# Substitutions in a nanobody directed at a DUF2087 domain-containing protein

The target was a DUF2087 domain-containing protein: MEKKEKVLQTFMPGGQVKAWPAKLSKQLVILDELARDFELGISYEEKEVNDIIANRYEDYCLVRRMFVDLGFMRRENGVYQLLPEQNWPTYVGEE

The starting binder was a nanobody, numbered sequentially along its chain: QVQLVESGGGLVQAGGSLRLSCAASESTSSILRDGWFRQAPGPEREFVATIFWSSGSLYYRNSVKGRFTISRDNAKNTVYLQMNNMKPEDTAVYYCAAGDSDYSIMLGDFVYWGQGTQVTVSS

Modelled complex:
């Protein structure tokens, strides 16, 4: 299993996403890091979500969609909220 | 056309166990991953678990990790979700899904879906 720090050094040197990993397990490490820029209990409009993600990665549409589809965030009527970490997906290995 | 049929849903008490099955009507080389999703009252289905065919890679929603296990029986074209130590918040309609991508767990990348099976956890 690849360590979180190694993935971040490779794909997010200096805190900026420089390349998007091909493997989902590594994508989840990046998404986990990006999700920590948001606070629980805060309601965000879509533009606010975009602006926060854009500080880290230019493809904010991809990240925003993955946040909702993978359970980092919920969206209702154009309003986004970070979900508790217990909702987030995790890679656990191979069977 | 591949059809997915879930079975094994029902009522269980908190702390109990339930095993869901998802039988596919046929094997096809274009299916590369299987997954389970669930929908409680609300607008969106939640990711629960996925398994990839080639690598055997396993992904779980954090809240079910250690309690739920996804597995496959390739000979029977069947995917299972073993749910242990169940909690009232696990109450939902559970859907199995199959997709043709070997690198994504996004909801929109699943091509085939079952009709759903109700799981209810009483306290």
């Amino acid at each position: 299993m690849e360590k979180k720090e190694k993935v971040l050094q490779t794909f997010m040197p200096g805190g900026q996403v420089k390349a998007w990993p091909a493997k989902l397990s590594k994508q989840l490490v990046i998404l986990d890091e990006l999700a920590r820029d948001f606070e629980l209990g805060i309601s965000y409009e879509e533009k606010e979500v975009n602006d926060i993600i854009a500080n880290r990665y230019e493809d904010y549409c991809l990240v925003r969609r993955m946040f909702v589809d993978l359970g980092f965030m919920r969206r209702e009527n154009g309003v986004y909220q970070l979900l508790p970490e217990q909702n987030w997906p995790t890679y656990v290995g191979e069977e | 056309q591949v059809q997915l049929v879930e079975s094994g849903g029902g009522l269980v008490q908190a702390g109990g166990s339930l095993r869901l099955s998802c039988a596919a009507s046929e094997s096809t080389s274009s299916i590369l991953r299987d997954g389970w999703f669930r929908q409680a009252p609300g607008p969106e289905r939640e990711f629960v678990a996925t398994i990839f065919w080639s690598s055997g890679s396993l992904y779980y929603r954090n809240s079910v990790k250690g309690r739920f296990t996804i597995s496959r029986d390739n000979a029977k074209n069947t995917v299972y979700l073993q749910m242990n130590n169940m909690k009232p918040e696990d109450t939902a309609v559970y859907y199995c899904a199959a997709g043709d991508s070997d690198y994504s767990i996004m909801l929109g990348d699943f091509v085939y879906w079952g009709q759903g099976t109700q799981v209810t956890v009483s306290s």

All structures here were computed rather than measured, so every effect on binding is a prediction.

Round 1. For predicted binding to the target, Tyr103Asn with Leu107Ile, both in the binder's CDR3, was highly beneficial. Tyr103 had only grazed target Ala22 and Leu24, whereas asparagine hydrogen-bonded to the backbone of both and rested against Leu24. A short amide probably suited this backbone better than a bulky ring. Ile107 lost leucine's faint contact with target Asp69, while binder Ile105 gained contact with target Pro89 and binder Met106 moved from target Arg65 and Met66 to Leu70. Both substitutions were carried forward, their separate contributions unresolved.

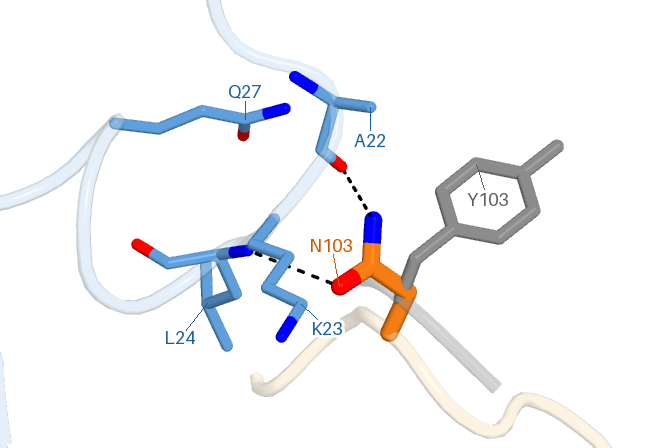
Tyr103Asn beside target Ala22, Lys23, Leu24 and Gln27, with the old side chain gray, the new one orange and target residues blue. In every panel, a dashed line is a polar contact in that particular model; only those that persist from model to model count as bonds in the text.

Round 2. The binder received Thr28Asp in CDR1 and Met106Lys in CDR3, and the computed outcome was an improvement. Lysine preserved methionine's contacts with target Asp69 and Leu70 and added a salt bridge to Asp69, its long chain offering both a hydrocarbon surface and a charged tip. Binder position 28 had no lasting target contact before or after, making the salt bridge the likelier, though unproven, explanation. Both substitutions joined the running best.

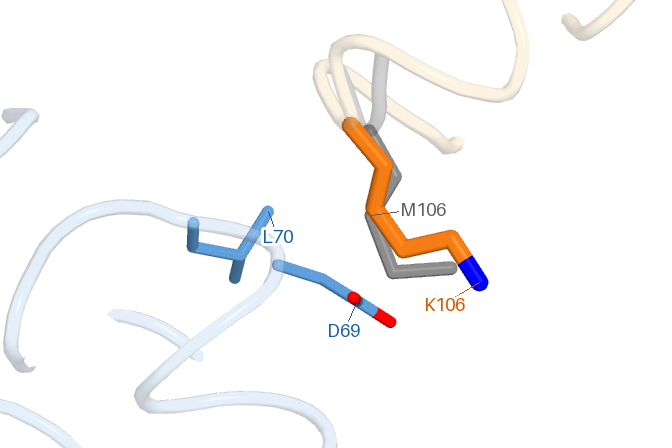
Met106Lys with target Asp69 and Leu70.

Round 3. Modelled binding of the variant carrying Tyr59Glu in CDR2 and Ile105Val in CDR3 showed a large loss relative to the running best. Tyr59 had lain against target Leu24, Ser25, Leu28 and Tyr91 and hydrogen-bonded to the Ser25 backbone, while Ile105 had met target Leu24 and Pro89. The variant could not be placed reliably on the target and was dropped. Putting a charge into this largely nonpolar patch, shortening the isoleucine, or both may have been responsible.

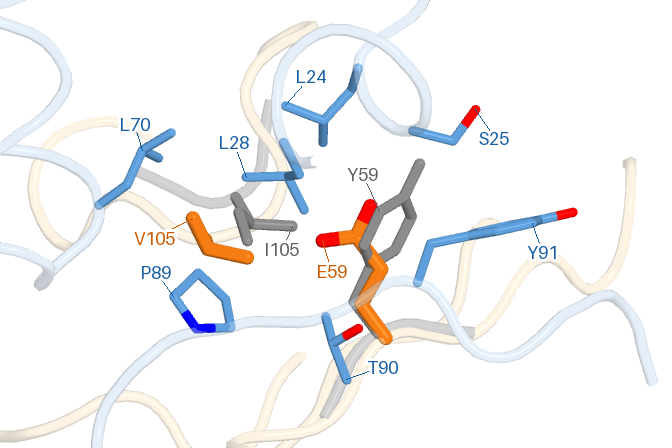
Tyr59Glu and Ile105Val laid onto the earlier design's pose, near target Leu24, Ser25, Leu28, Pro89 and Tyr91.

Round 4. With Asn103Asp and Ile107Val in CDR3, the binder's predicted grip was looser than before. Aspartate lost the hydrogen bonds to the backbone of target Ala22 and Leu24, plausibly because a carboxylate, although shaped like an amide, cannot donate to a carbonyl oxygen. Val107 gave up only a marginal contact with target Asp69. Neither substitution was kept.

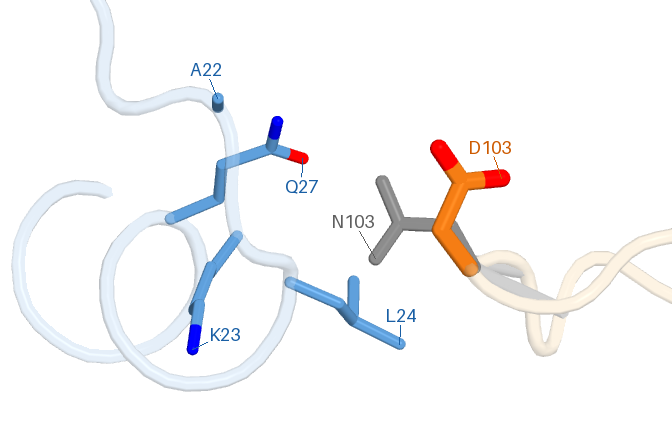
Asn103Asp with target Ala22, Lys23, Leu24 and Gln27.

Round 5. Introduced into CDR2 of the running best, Ser57Arg and Tyr59Phe produced a large loss in predicted binding. Phenylalanine retained the ring's contacts but, lacking the hydroxyl, lost the hydrogen bond to the backbone of target Ser25. Arg57 settled against target Tyr91 and Glu94, which serine had only skimmed, and binder Asn62 lost a backbone hydrogen bond with target Gln86. Either the missing hydroxyl or the arginine's bulk could have been costly, and the pair was discarded.

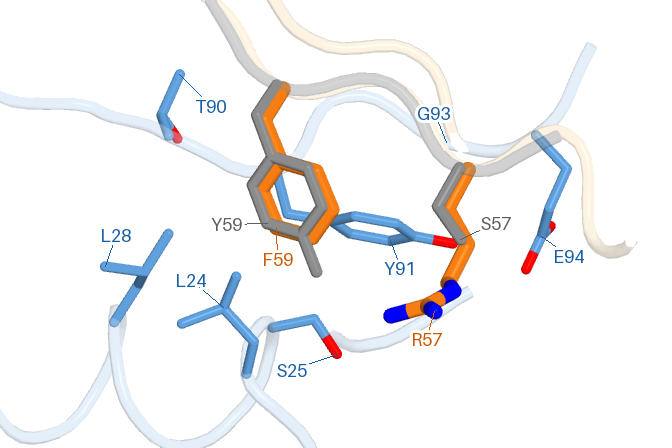
Tyr59Phe and Ser57Arg with target Leu24, Ser25, Leu28, Tyr91 and Glu94.

Round 6. Asn103Thr, alone in CDR3, was predicted to give a much worse binder. Threonine merely brushed target Leu24, and the hydrogen bonds to the backbone of Ala22 and Leu24 disappeared. Its shorter, branched side chain presumably could not put a donor where the amide had. This round isolated the value of Asn103, which stayed in place.

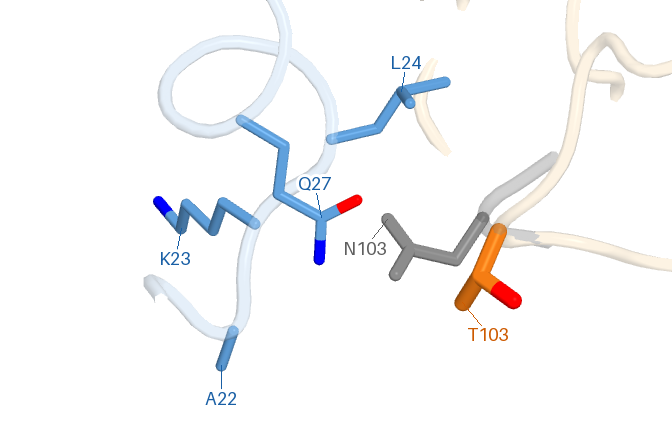
Asn103Thr with target Ala22, Lys23, Leu24 and Gln27.

Round 7. For computed binding, Tyr59Trp in CDR2 with Asn103Tyr in CDR3 was very harmful. No dependable arrangement of the complex emerged, so the new contacts were unknown. The pair removed the side chains that had hydrogen-bonded to the target backbone at Ser25 and at Ala22 and Leu24, and the indole may also have been too large for the tyrosine's site. The running best was unchanged.

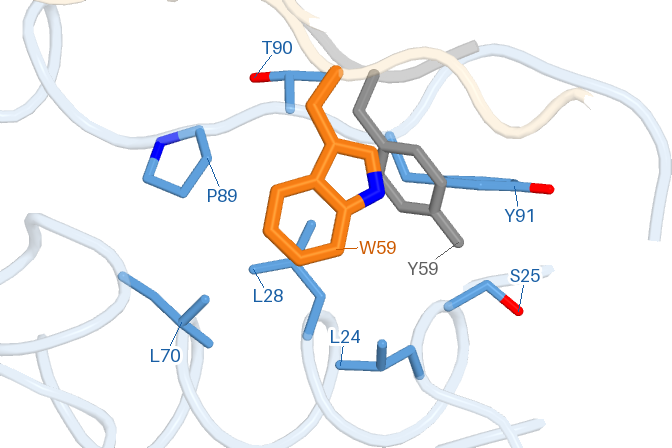
Tyr59Trp with target Leu24, Ser25, Leu28, Leu70, Pro89 and Tyr91.

Round 8. A single change, Ile105Leu, was made in CDR3, and the predicted outcome was a steep decline. Leucine touched target Leu24 and Pro89 as isoleucine had, although neighboring binder Lys106 lost contact with target Leu70. So small a difference did not readily explain the size of the effect. The site may have depended on isoleucine's branching next to the backbone, and Ile105 was retained.

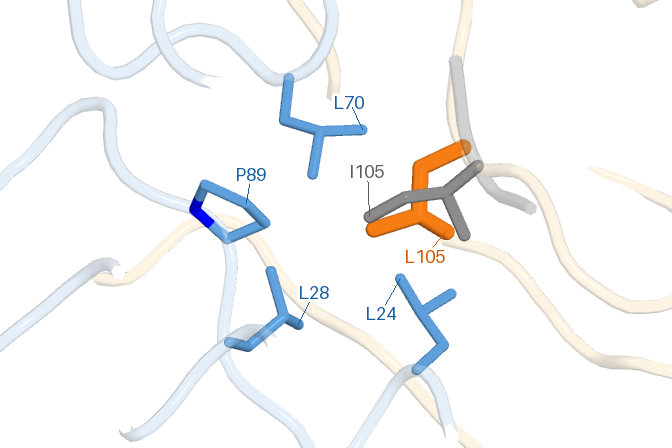
Ile105Leu with target Leu24, Leu28, Leu70 and Pro89.

Round 9. When binding was modelled for Tyr59Trp in CDR2 with Asn103Ser in CDR3, the result was a large loss relative to the running best. The variant's position on the target was again uncertain, and it was set aside. Serine may have been too short to replace asparagine's bonds to target Ala22 and Leu24. Because Trp59 had appeared only alongside the loss of Asn103, its own effect remained unknown.

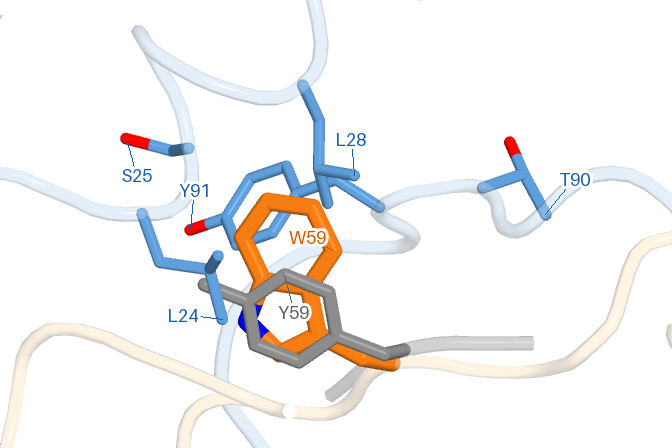
Tyr59Trp with target Leu24, Ser25, Leu28, Thr90 and Tyr91.

Round 10. The Arg33Lys variant's predicted hold on the target was tighter than before. This CDR1 position kept its positive charge and made no persistent target contact with either side chain. Elsewhere, binder Phe52 regained a contact with target Leu24 that had been present in the starting design. The smaller lysine may have let nearby side chains settle differently, but direct contacts offered no explanation. Lys33 was carried forward.

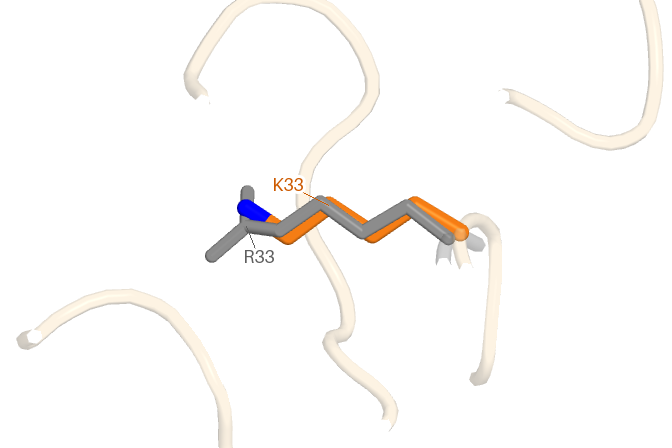
Arg33Lys, with no target residue close enough to be drawn.

Round 11. Placed in CDR2 of the running best, Ile51Asp and Gly56Tyr caused a large loss in computed binding. Ile51 had leaned on target Glu95, and Gly56 had shared a backbone hydrogen bond with it. Both interactions vanished, leaving Tyr56 in glancing contact with target Gly93 and Glu94. Aspartate was probably ill suited to this acidic end of the target, and tyrosine may have disfavored a backbone shape open to glycine. Neither was adopted.

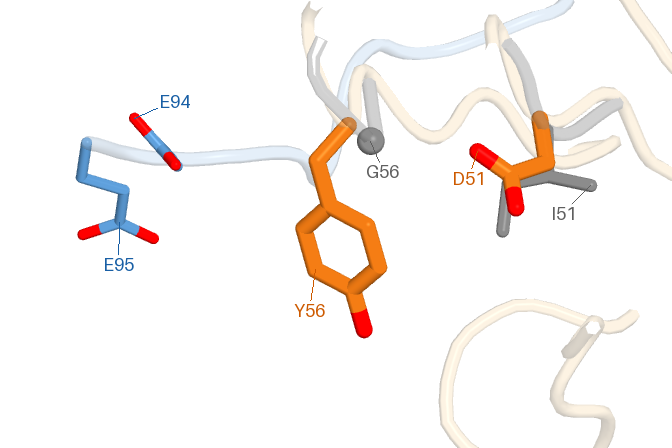
Gly56Tyr and Ile51Asp with target Glu94 and Glu95.

Round 12. Tyr59Leu in CDR2 with Ile105Phe in CDR3 yielded what was expected to be a far worse binder. Leu59 touched target Pro89 and Tyr91 but no longer Leu24, Ser25 or Leu28, and the hydrogen bond to Ser25 was gone. Phe105 kept target Leu24 and Leu70 but exchanged Pro89 for Asp69. Binder Ser57 gained a hydrogen bond to target Tyr91, while binder Phe47 lost target Pro89 and binder Ile51 and Gly56 lost target Glu95. These scattered changes suggested a shifted interface, and the variant was dropped.

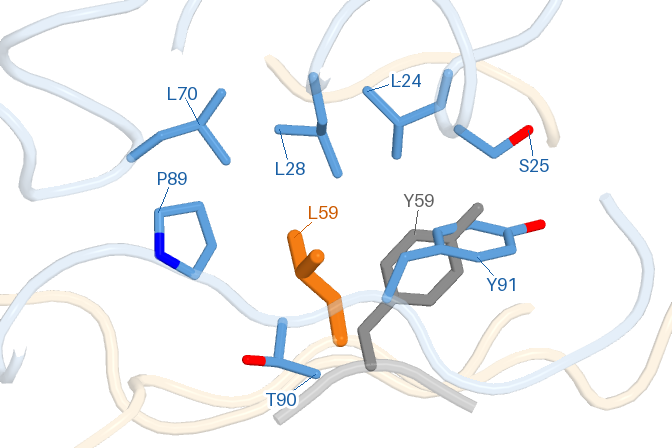
Tyr59Leu with target Leu24, Ser25, Leu28, Pro89 and Tyr91.

Round 13. For predicted binding, Phe52Ile in CDR2 with Lys106Gln in CDR3 was harmful. The smaller Ile52 lost the ring's contact with target Leu24. Gln106 still lay against target Asp69 and Leu70, but a hydrogen bond from its neutral amide replaced the salt bridge to Asp69. Reduced nonpolar contact and the lost charge pairing could each have contributed, and the running best stood.

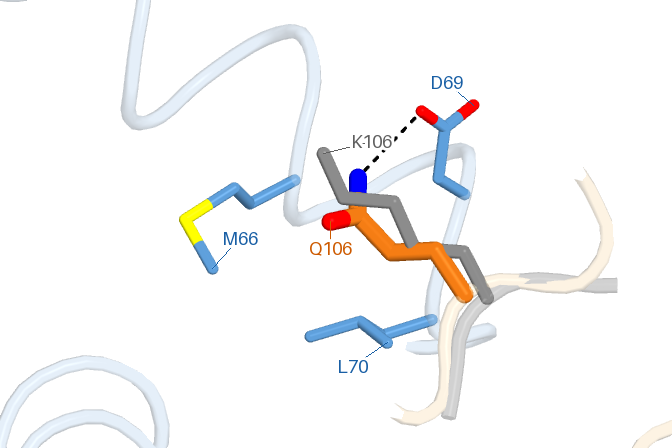
Lys106Gln with target Met66, Asp69 and Leu70.

Round 14. Ser55Arg was made in CDR2, and the modelled outcome for binding was essentially no change. Serine had scarcely reached target Glu94, whereas arginine lay against it and formed a salt bridge. Binder Asn62 meanwhile lost contact with target Thr90. The cost of desolvating and ordering the charged side chains may have offset their attraction, and the substitution was not kept.

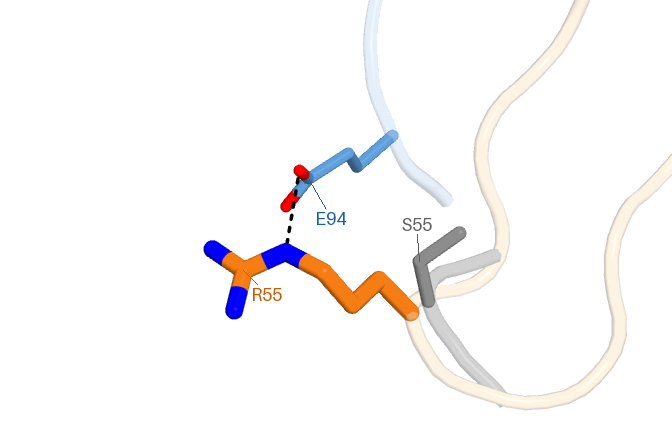
Ser55Arg with target Glu94.

Round 15. Binding was computed for Ile105Tyr in CDR3, and the result fell far below the running best. Isoleucine had nestled among target Leu24, Leu70 and Pro89, whereas the variant found no convincing placement. A large ring with a polar tip probably did not fit a nonpolar site where even leucine had fared poorly. Ile105 remained.

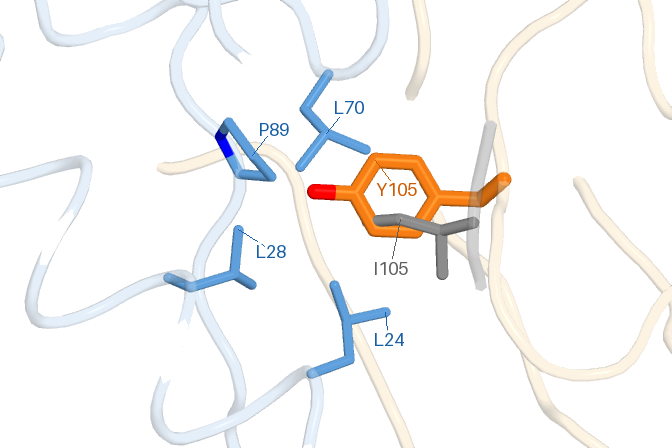
Ile105Tyr with target Leu24, Leu28, Leu70 and Pro89.

Round 16. With Gly56Ala and Ser57Arg in CDR2, the predicted grip was much looser than before. Ala56 lost glycine's backbone hydrogen bond with target Glu95, and binder Ile51 also parted from that residue, while Arg57 made fuller contact with target Tyr91. Even a methyl group at position 56 may have disturbed the loop, but Arg57 had also featured in round 5, so the cause was not isolated. The pair was rejected.

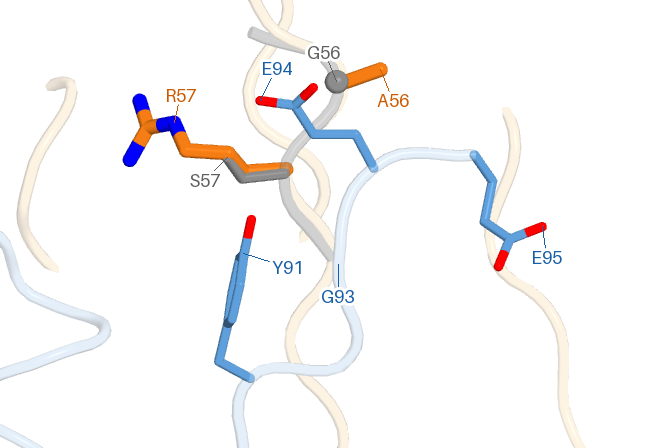
Gly56Ala and Ser57Arg with target Tyr91, Gly93, Glu94 and Glu95.

The best design overall combined Thr28Asp, Arg33Lys, Tyr103Asn, Met106Lys and Leu107Ile. Its interface was modelled with confidence, and it was predicted to bind far better than the starting nanobody.

Its sequence was: QVQLVESGGGLVQAGGSLRLSCAASESDSSILKDGWFRQAPGPEREFVATIFWSSGSLYYRNSVKGRFTISRDNAKNTVYLQMNNMKPEDTAVYYCAAGDSDNSIKIGDFVYWGQGTQVTVSS

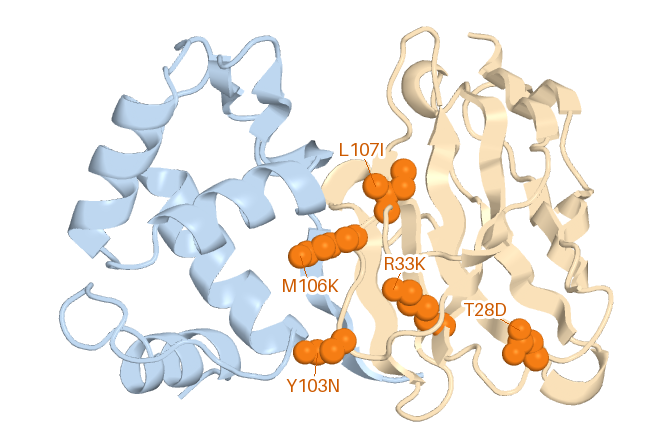
The whole final complex, with the target pale blue, the binder pale orange and the side chains that differ from the start as orange spheres.

The predictions favored a binder that surrounded target Leu24 with closely fitted side chains and hydrogen-bonded to the nearby backbone. In the binder, this meant asparagine's amide at 103, isoleucine's particular shape at 105 and, on the evidence of paired substitutions, tyrosine's ring and hydroxyl at 59. Paired substitutions also supported phenylalanine at 52 and a positively charged lysine at 106, opposite target Asp69. Lysine was preferred to arginine at 33, apparently indirectly.

The rest of the modelled interface relied heavily on backbone hydrogen bonds, from binder Gly56, Leu58 and Tyr60 to the target strand at Thr90 to Gly93 and to Glu95, and from binder Asn62 and Ser63 to target Glu85, Gln86 and Trp88. Of these binder positions only 56 was varied, and the predictions favored keeping its glycine, along with nonpolar Ile51 and small Ser57. They disfavored variants that added bulk at 56 or 57, placed acidic residues at 51, 59 or 103, or reshaped the side chain at 105, and they gave no reward for an extra salt bridge to target Glu94.